Minibinder design review: a Colwellia STAS domain-containing protein

The target is a STAS domain-containing protein from an unclassified Colwellia.

Target sequence: MSFTKREESNQKNGICVLDASPDMTIYCAANNLAEIKRYYAEFNHFELNLSDVEEIDSSGIQLLLALKQSATKDGKQVFLTAISNPVAEVMDVLNIRSHFDWIQPE

Starting minibinder sequence: DLEELLEEDFKKREELAKKSDKPKKLMLQIGIFPPDMSEKEKKKAIKGLKKNFPKISEKDIKEVVELGIEISKRYGLSAKNIKN

Predicted complex (target, then binder):
Amino acid sequence: MSFTKREESNQKNGICVLDASPDMTIYCAANNLAEIKRYYAEFNHFELNLSDVEEIDSSGIQLLLALKQSATKDGKQVFLTAISNPVAEVMDVLNIRSHFDWIQPE
Amino acid sequence: DLEELLEEDFKKREELAKKSDKPKKLMLQIGIFPPDMSEKEKKKAIKGLKKNFPKISEKDIKEVVELGIEISKRYGLSAKNIKN
Repeated sequence: MSFTKREESNQKNGICVLDASPDMTIYCAANNLAEIKRYYAEFNHFELNLSDVEEIDSSGIQLLLALKQSATKDGKQVFLTAISNPVAEVMDVLNIRSHFDWIQPE
Repeated sequence: DLEELLEEDFKKREELAKKSDKPKKLMLQIGIFPPDMSEKEKKKAIKGLKKNFPKISEKDIKEVVELGIEISKRYGLSAKNIKN
């Protein structure tokens, strides 16, 4: 499973924390989409941790963009909390960092 | 709807990755396209992709480019933000 919901995801606060690993590539994209869909209706605030992602391609970026667009349409929030070096490299190649909202750690 | 388009796009692109000898490079160059590409720009992108990935037919390239453009319109992206 490429996405896992953390224990600290807290329904009373409406926050869903998802950790992605190890791959967000075309070979797992359909499964990753299905996993995100399981949690989408239950929460209004999503925090995505991509710090353990070892490999990503444009399909992984499309999943993030699709979640962001759907959340915006539905009045929900999506934030990225961390990204790995592979994710950062692909985001820079595609020049799409500005399309996401970021939570800055302390 | 956007989910159905993404599922169709992912299926098509996985099939193309199997045909390519450079699947990682292919997956970085397809899937995200400026939503307002002109016909001239689209033709140029298809020609460039065919040159870079000669094992993939022009028909297959065109299909995935057109689907990616449609999906990119749904993201609300600007053309300048996604140019490679």

All structures and binding effects described here are computed predictions that would need testing by experiment.

1. Arg13Val with Met27Ser is disfavored by the calculation relative to the parent, the best design so far and here the starting binder. Val13 still touches target Ile26 but cannot make arginine's hydrogen bonds to target Ser58 and Gln62. Ser27 hydrogen-bonds to target Asp57 and Ser58 but gives up methionine's packing on target Ile26. The binder shifts, and the new polar contacts apparently do not repay the losses.

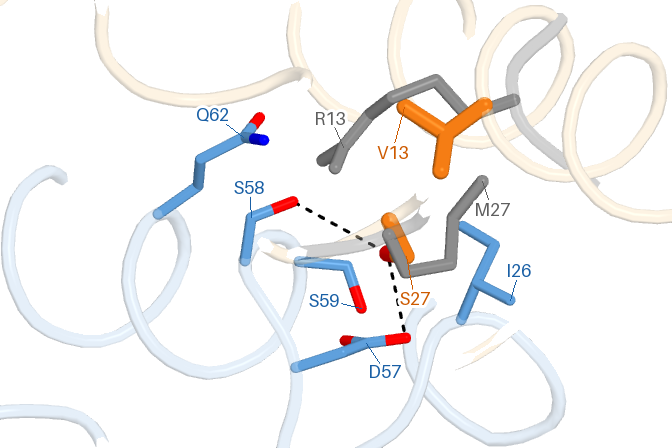
Met27Ser and Arg13Val are shown with old side chains in gray, new ones in orange, and target Ile26, Asp57, Ser58, Ser59 and Gln62 in blue. These views use one predicted model apiece and draw its polar contacts as dashes; the text counts only contacts that most of the models share.

2. Tyr75Ala with Leu77Asn is disfavored. In the parent's fourth helix, Tyr75 lies against target Gln62, Leu65 and Ala66 and hydrogen-bonds to that glutamine's backbone, whereas alanine touches only target Gln69. In the following loop, Asn77 loses leucine's contact with target Leu65 and only grazes target His99. Both mutations remove hydrophobic surface, a likely reason for the decline.

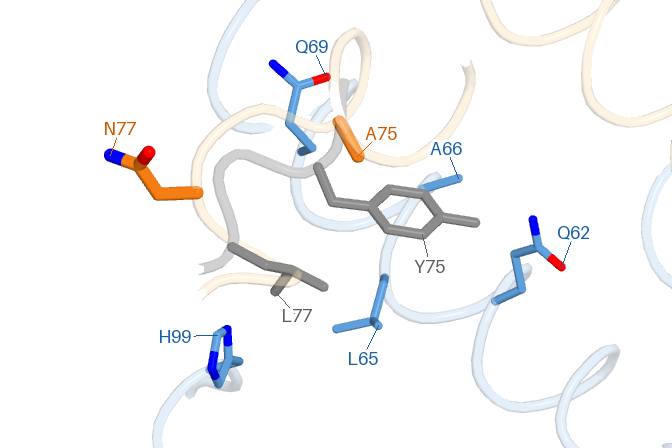
Tyr75Ala and Leu77Asn appear with target Gln62, Leu65, Ala66, Gln69 and His99.

3. Phe10Thr and Ala17Gly, both in the binder's first helix, are disfavored together. Phe10 covers target Ile26, Ala29, Ser59 and Leu63, and Ala17 meets target Tyr27. Neither replacement keeps a lasting contact, and the binder docks differently. Loss of the aromatic ring, a helix loosened by glycine, or both could be responsible.

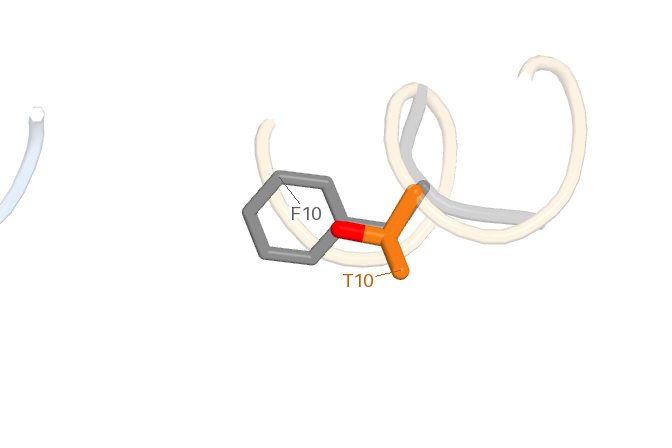
Phe10Thr is shown with the old binder laid onto the new pose and no target residue near enough to draw.

4. For Lys24Glu with Leu77Ile, the calculation favors the parent. Lys24, in the binder's second helix, forms a salt bridge with target Glu55, and glutamate replaces that pairing with neighboring negative charges. Ile77 keeps target Leu65 but loses target His99. Repulsion is a plausible cause, though the two mutations are not separated.

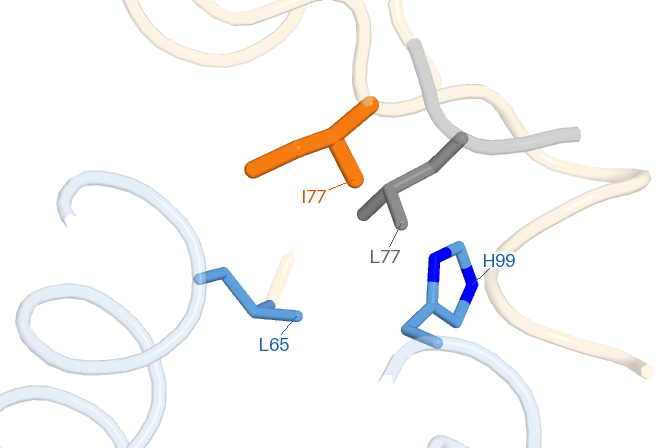
Leu77Ile is drawn beside target Leu65 and His99.

5. The candidate carrying Leu2Tyr and Asn81Gly is disfavored. Near the binder's N terminus, Tyr2 rests on target Ala66 as leucine does, so the larger ring finds no new partner. In the closing loop, Gly81 loses asparagine's hydrogen bond and most of its contact with target His99. A new salt bridge between binder Glu7 and target Lys37 apparently does not compensate.

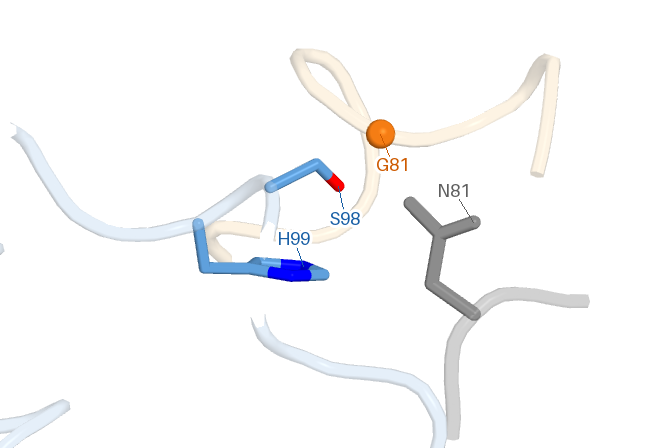
Asn81Gly appears with target Ser98 and His99, with the old binder laid onto the new pose.

6. Ala17Tyr with Met27Leu is strongly disfavored. In the parent, Ala17 sits against target Tyr27, while Met27 lies on target Ile26 and Asp57 and bonds through its backbone to target Ser58. The candidate cannot be placed reliably on the target, so its contacts are unknown. Crowding by a large ring in place of a methyl group is one possibility.

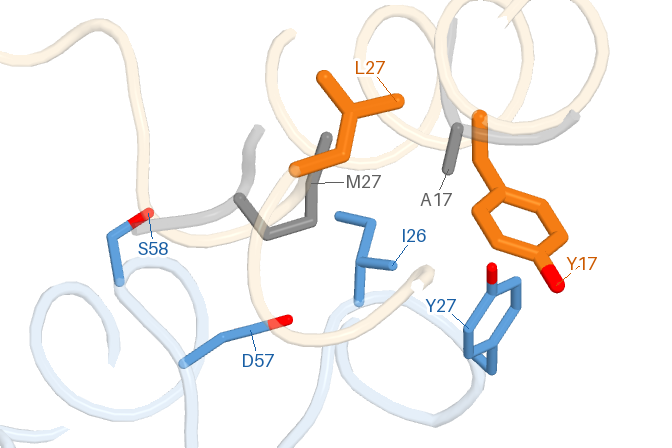
Met27Leu and Ala17Tyr are laid onto the parent's pose beside target Ile26, Tyr27, Asp57 and Ser58.

7. Arg74Lys is neither favored nor disfavored, and the parent stays. Both side chains are long and positive, and either one only brushes target Gln69 from the binder's fourth helix. This fits a conservative exchange at the rim of the interface.

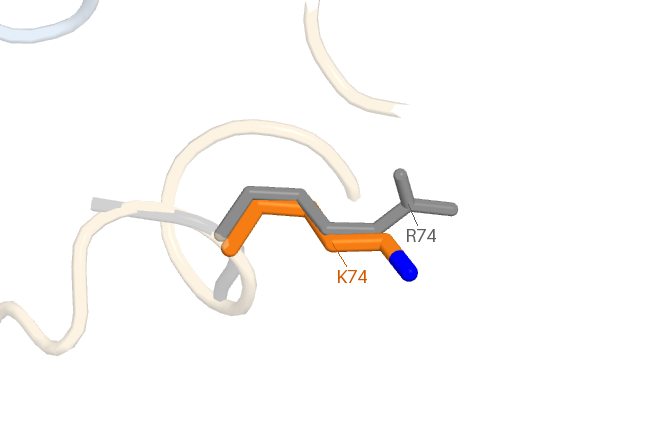
Arg74Lys is shown with no target residue close enough to draw.

8. Arg13Ile with Tyr75Leu is disfavored by the calculation. Like valine earlier, Ile13 keeps target Ile26 but loses the hydrogen bonds to target Ser58 and Gln62. Leu75 touches target Gln62 and Ala66 and gains a backbone hydrogen bond to target Gln69, but loses target Leu65 and tyrosine's bond to the target backbone. Either set of losses could matter.

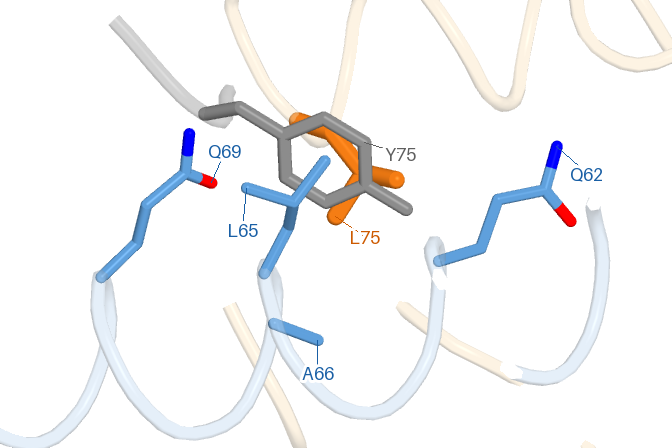
Tyr75Leu is drawn with target Gln62, Leu65, Ala66 and Gln69.

9. Arg13Glu with Gly31Ile is favored by the calculation, and both mutations pass into the new parent. Despite its reversed charge, Glu13 still packs against target Ile26 and hydrogen-bonds to target Gln62. In the second helix, Ile31 trades glycine's backbone bond to target Gln62 for packing on target Ser58, Ile61 and Leu94. Binder Leu6 also gains target Leu33, Leu63 and Ala66, while some contacts elsewhere lapse. Closer hydrophobic packing may help, but neither mutation can be credited alone.

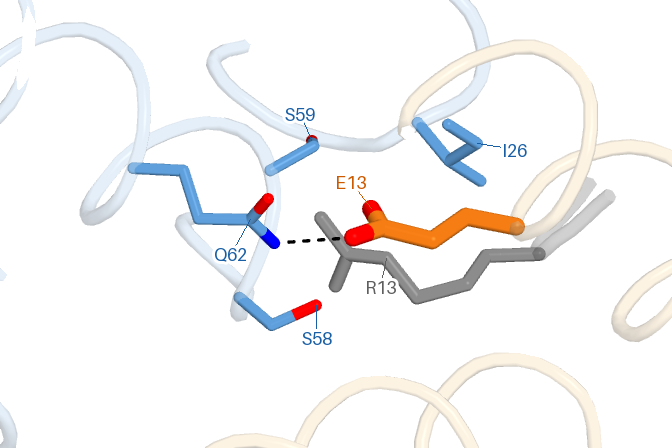
Arg13Glu appears with target Ile26, Ser58, Ser59 and Gln62.

10. Met27Lys with Tyr75Leu is strongly disfavored. In the new parent, Tyr75 spans target Leu65, Ala66 and Gln69 and makes a backbone hydrogen bond to target His99, while Met27 still covers target Ile26 and Asp57. No dependable binding arrangement emerges for the candidate. A charge beside target Ile26 or the loss of the ring could each be costly.

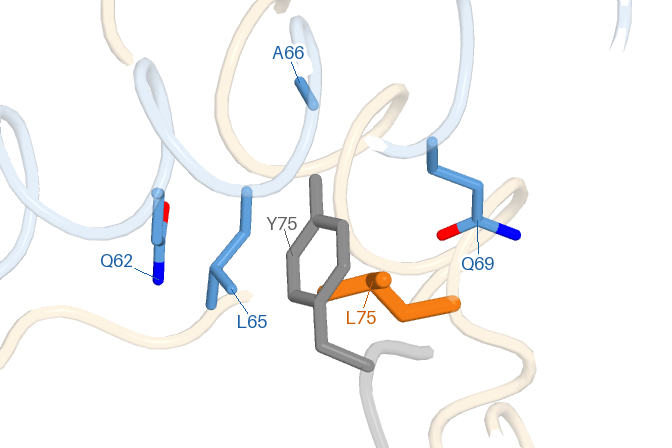
Tyr75Leu is shown against target Gln62, Leu65, Ala66 and Gln69.

11. Glu7Ile with Met27Leu comes out about level with the parent and is not kept. Ile7 exchanges a salt bridge with target Lys37 for packing on target Leu33. Leu27 preserves the contacts with target Ile26 and Asp57 and a backbone bond to target Ser58. Leucine thus seems tolerable here, which casts suspicion on Ala17Tyr in candidate 6, although that candidate has a different parent.

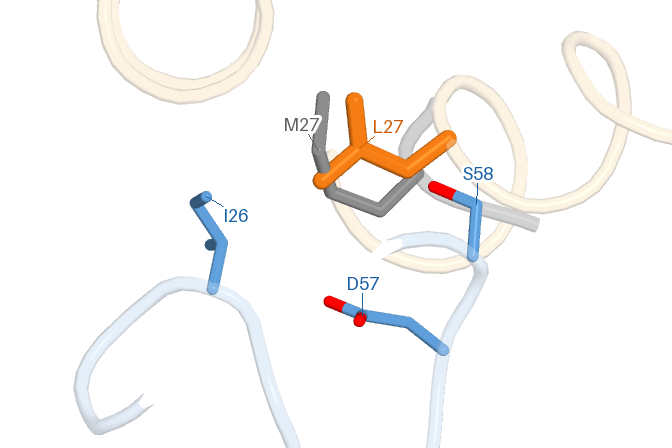
Met27Leu is drawn with target Ile26, Asp57 and Ser58.

12. Asp9Ala with Ile31Gly makes little difference to the calculation, so the parent retains Asp9 and Ile31. Ala9 loses only a glancing contact with target Gln62. Gly31 gives up isoleucine's packing but recovers its backbone bond to target Gln62, and binder Ile32 takes over target Ile61 and Leu94. This neighbor may compensate, suggesting that the gain in candidate 9 does not require Ile31.

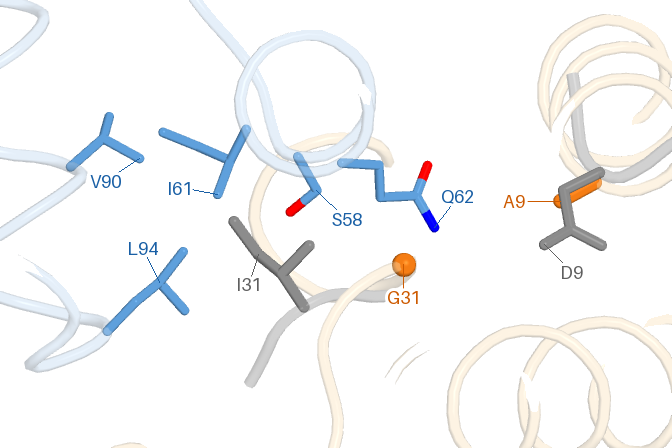
Ile31Gly and Asp9Ala appear with target Ser58, Ile61, Gln62, Val90 and Leu94.

13. Glu15Lys is essentially neutral and is not carried forward. Neither residue at this first-helix position makes sustained contact with the target, which probably explains why reversing the charge matters so little.

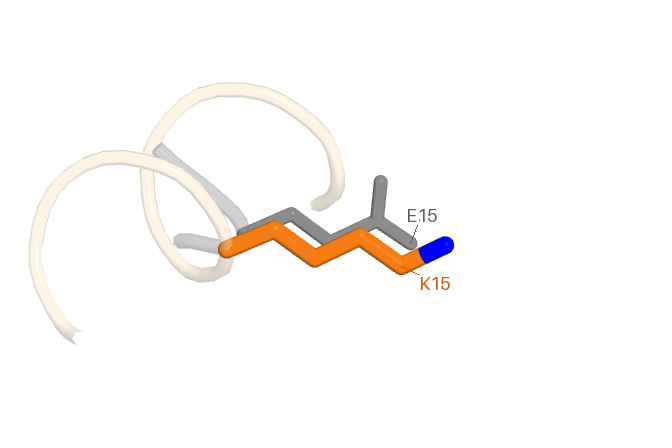
Glu15Lys is shown without target residues, as none is near enough to draw.

14. Tyr75Glu is strongly disfavored by the calculation. The parent's ring lies across target Leu65, Ala66 and Gln69, and with glutamate the binder has no trustworthy placement. A shorter, charged side chain is presumably a poor cover for this largely nonpolar stretch of helix.

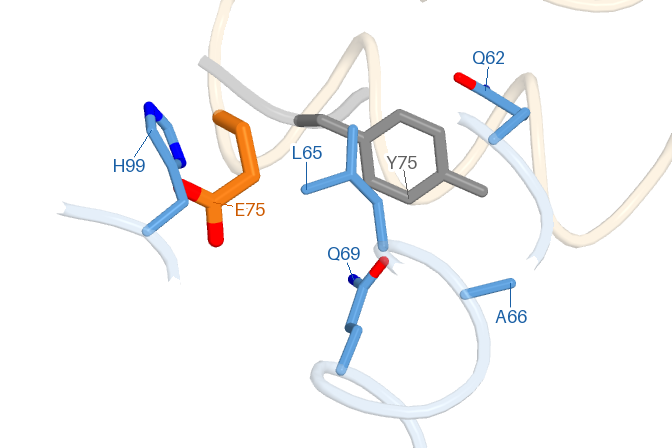
Tyr75Glu is drawn with target Gln62, Leu65, Ala66, Gln69 and His99.

15. Glu13Gln and Tyr75Leu together are strongly disfavored. Gln13 retains target Ile26 and Gln62 and adds a hydrogen bond to target Ser58. Leu75 still meets target Leu65 and Ala66 but loses target Gln69 and the backbone bond to target His99. The losses point toward position 75, though they look modest for so large a decline.

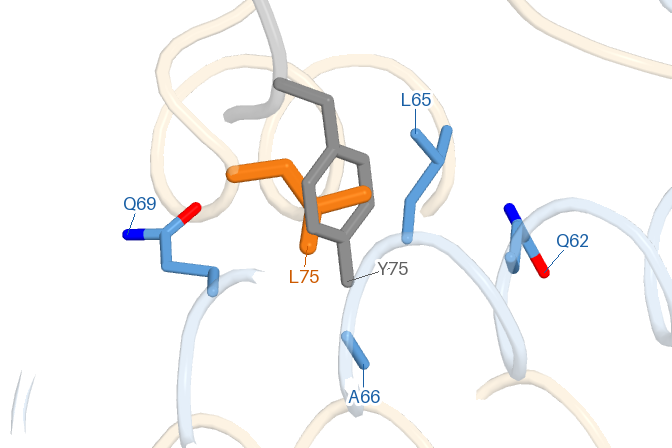
Tyr75Leu appears beside target Gln62, Leu65, Ala66 and Gln69.

16. Tyr75Leu alone is strongly disfavored, and the model cannot settle how the candidate docks. This mutation could therefore account for candidates 10 and 15 without their other changes. Hydrophobicity does not seem to be enough: tyrosine's long, flat ring probably spans target Leu65, Ala66 and Gln69 in a way that leucine cannot.

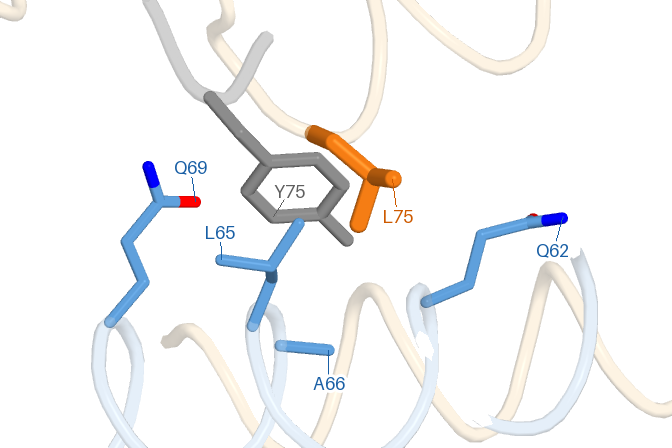
Tyr75Leu is laid onto the parent's pose with target Gln62, Leu65, Ala66 and Gln69.

17. With Glu13Arg and Glu14Met, the calculation strongly disfavors the candidate. Arg13 keeps target Ile26 but hydrogen-bonds to target Ser58 instead of Gln62, while Met14 keeps target Ile26 and adds target Tyr27. The backbone-to-backbone bond between binder Met27 and target Ser58 also disappears, as it does in some neutral candidates. The result fits a preference for Glu13, but Met14 may share the cost.

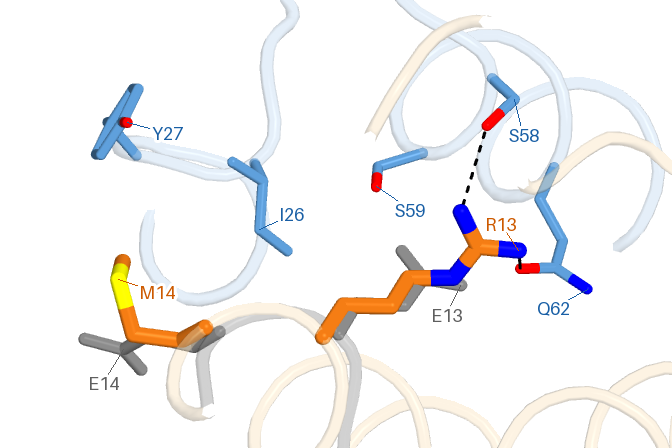
Glu13Arg and Glu14Met are shown with target Ile26, Tyr27, Ser58, Ser59 and Gln62.

18. Glu3Asp is favored by the calculation and is kept. Early in the first helix, Glu3 packs against target Lys37 and forms a salt bridge with it, whereas the shorter Asp3 has no persistent target contact. Elsewhere, binder Glu7 gains packing on target Leu33 and binder Phe10 on target Gln62. The helix may settle more snugly, but the contacts at position 3 do not explain the gain.

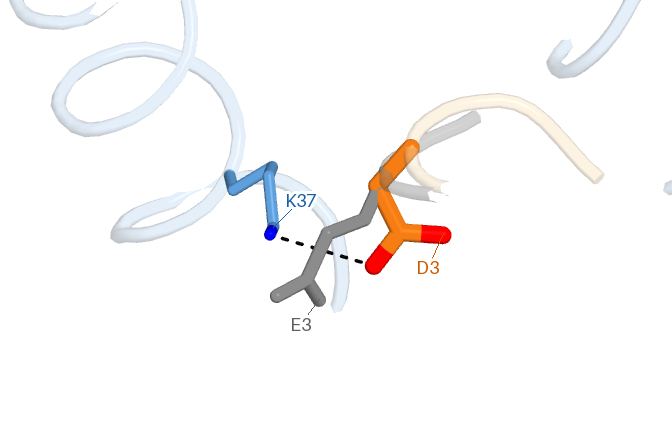
Glu3Asp is drawn with target Lys37.

The best design overall is candidate 18, which carries Glu3Asp, Arg13Glu and Gly31Ile. The calculation strongly favors it over the starting binder and predicts its interface with confidence.

Final minibinder sequence: DLDELLEEDFKKEEELAKKSDKPKKLMLQIIIFPPDMSEKEKKKAIKGLKKNFPKISEKDIKEVVELGIEISKRYGLSAKNIKN

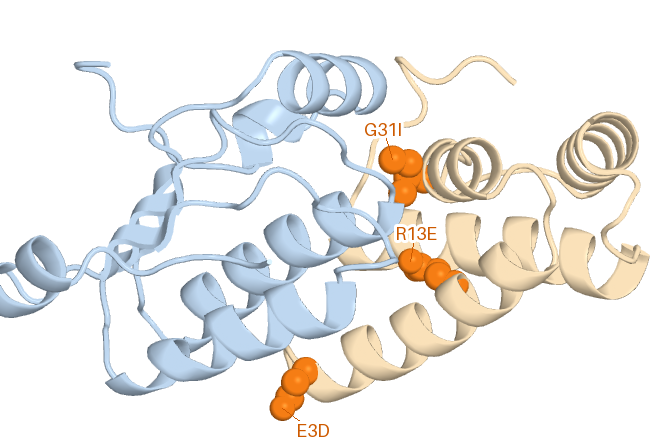
The whole final complex shows the target in pale blue, the binder in pale orange, and side chains that differ from the start as orange spheres.

The predictions favor a binder that covers the target helix from Ser58 to Ser70 and the neighboring patch around target Ile26 and Leu33. The clearest preference is for tyrosine at binder position 75, over target Leu65, Ala66 and Gln69, where leucine and glutamate are each strongly disfavored on their own. Binder Leu2, Leu6 and the aromatic Phe10 supply much of the remaining hydrophobic cover. Position 27 suits methionine or apparently leucine against target Ile26, and an isoleucine at 31 or 32 can reach target Leu94.

Among polar binder positions, the predictions favor aspartate over glutamate at 3. They also lean toward Glu13 bonded to target Gln62 and Lys24 opposite target Glu55, though these rest on paired mutations. With the same caution, they argue against valine or isoleucine at 13, an acid at 24, a bulky ring at 17, and replacing Phe10, Leu77 or Asn81 with side chains that reach less of the target. Binder positions 15 and 74 accept lysine with little change in predicted binding.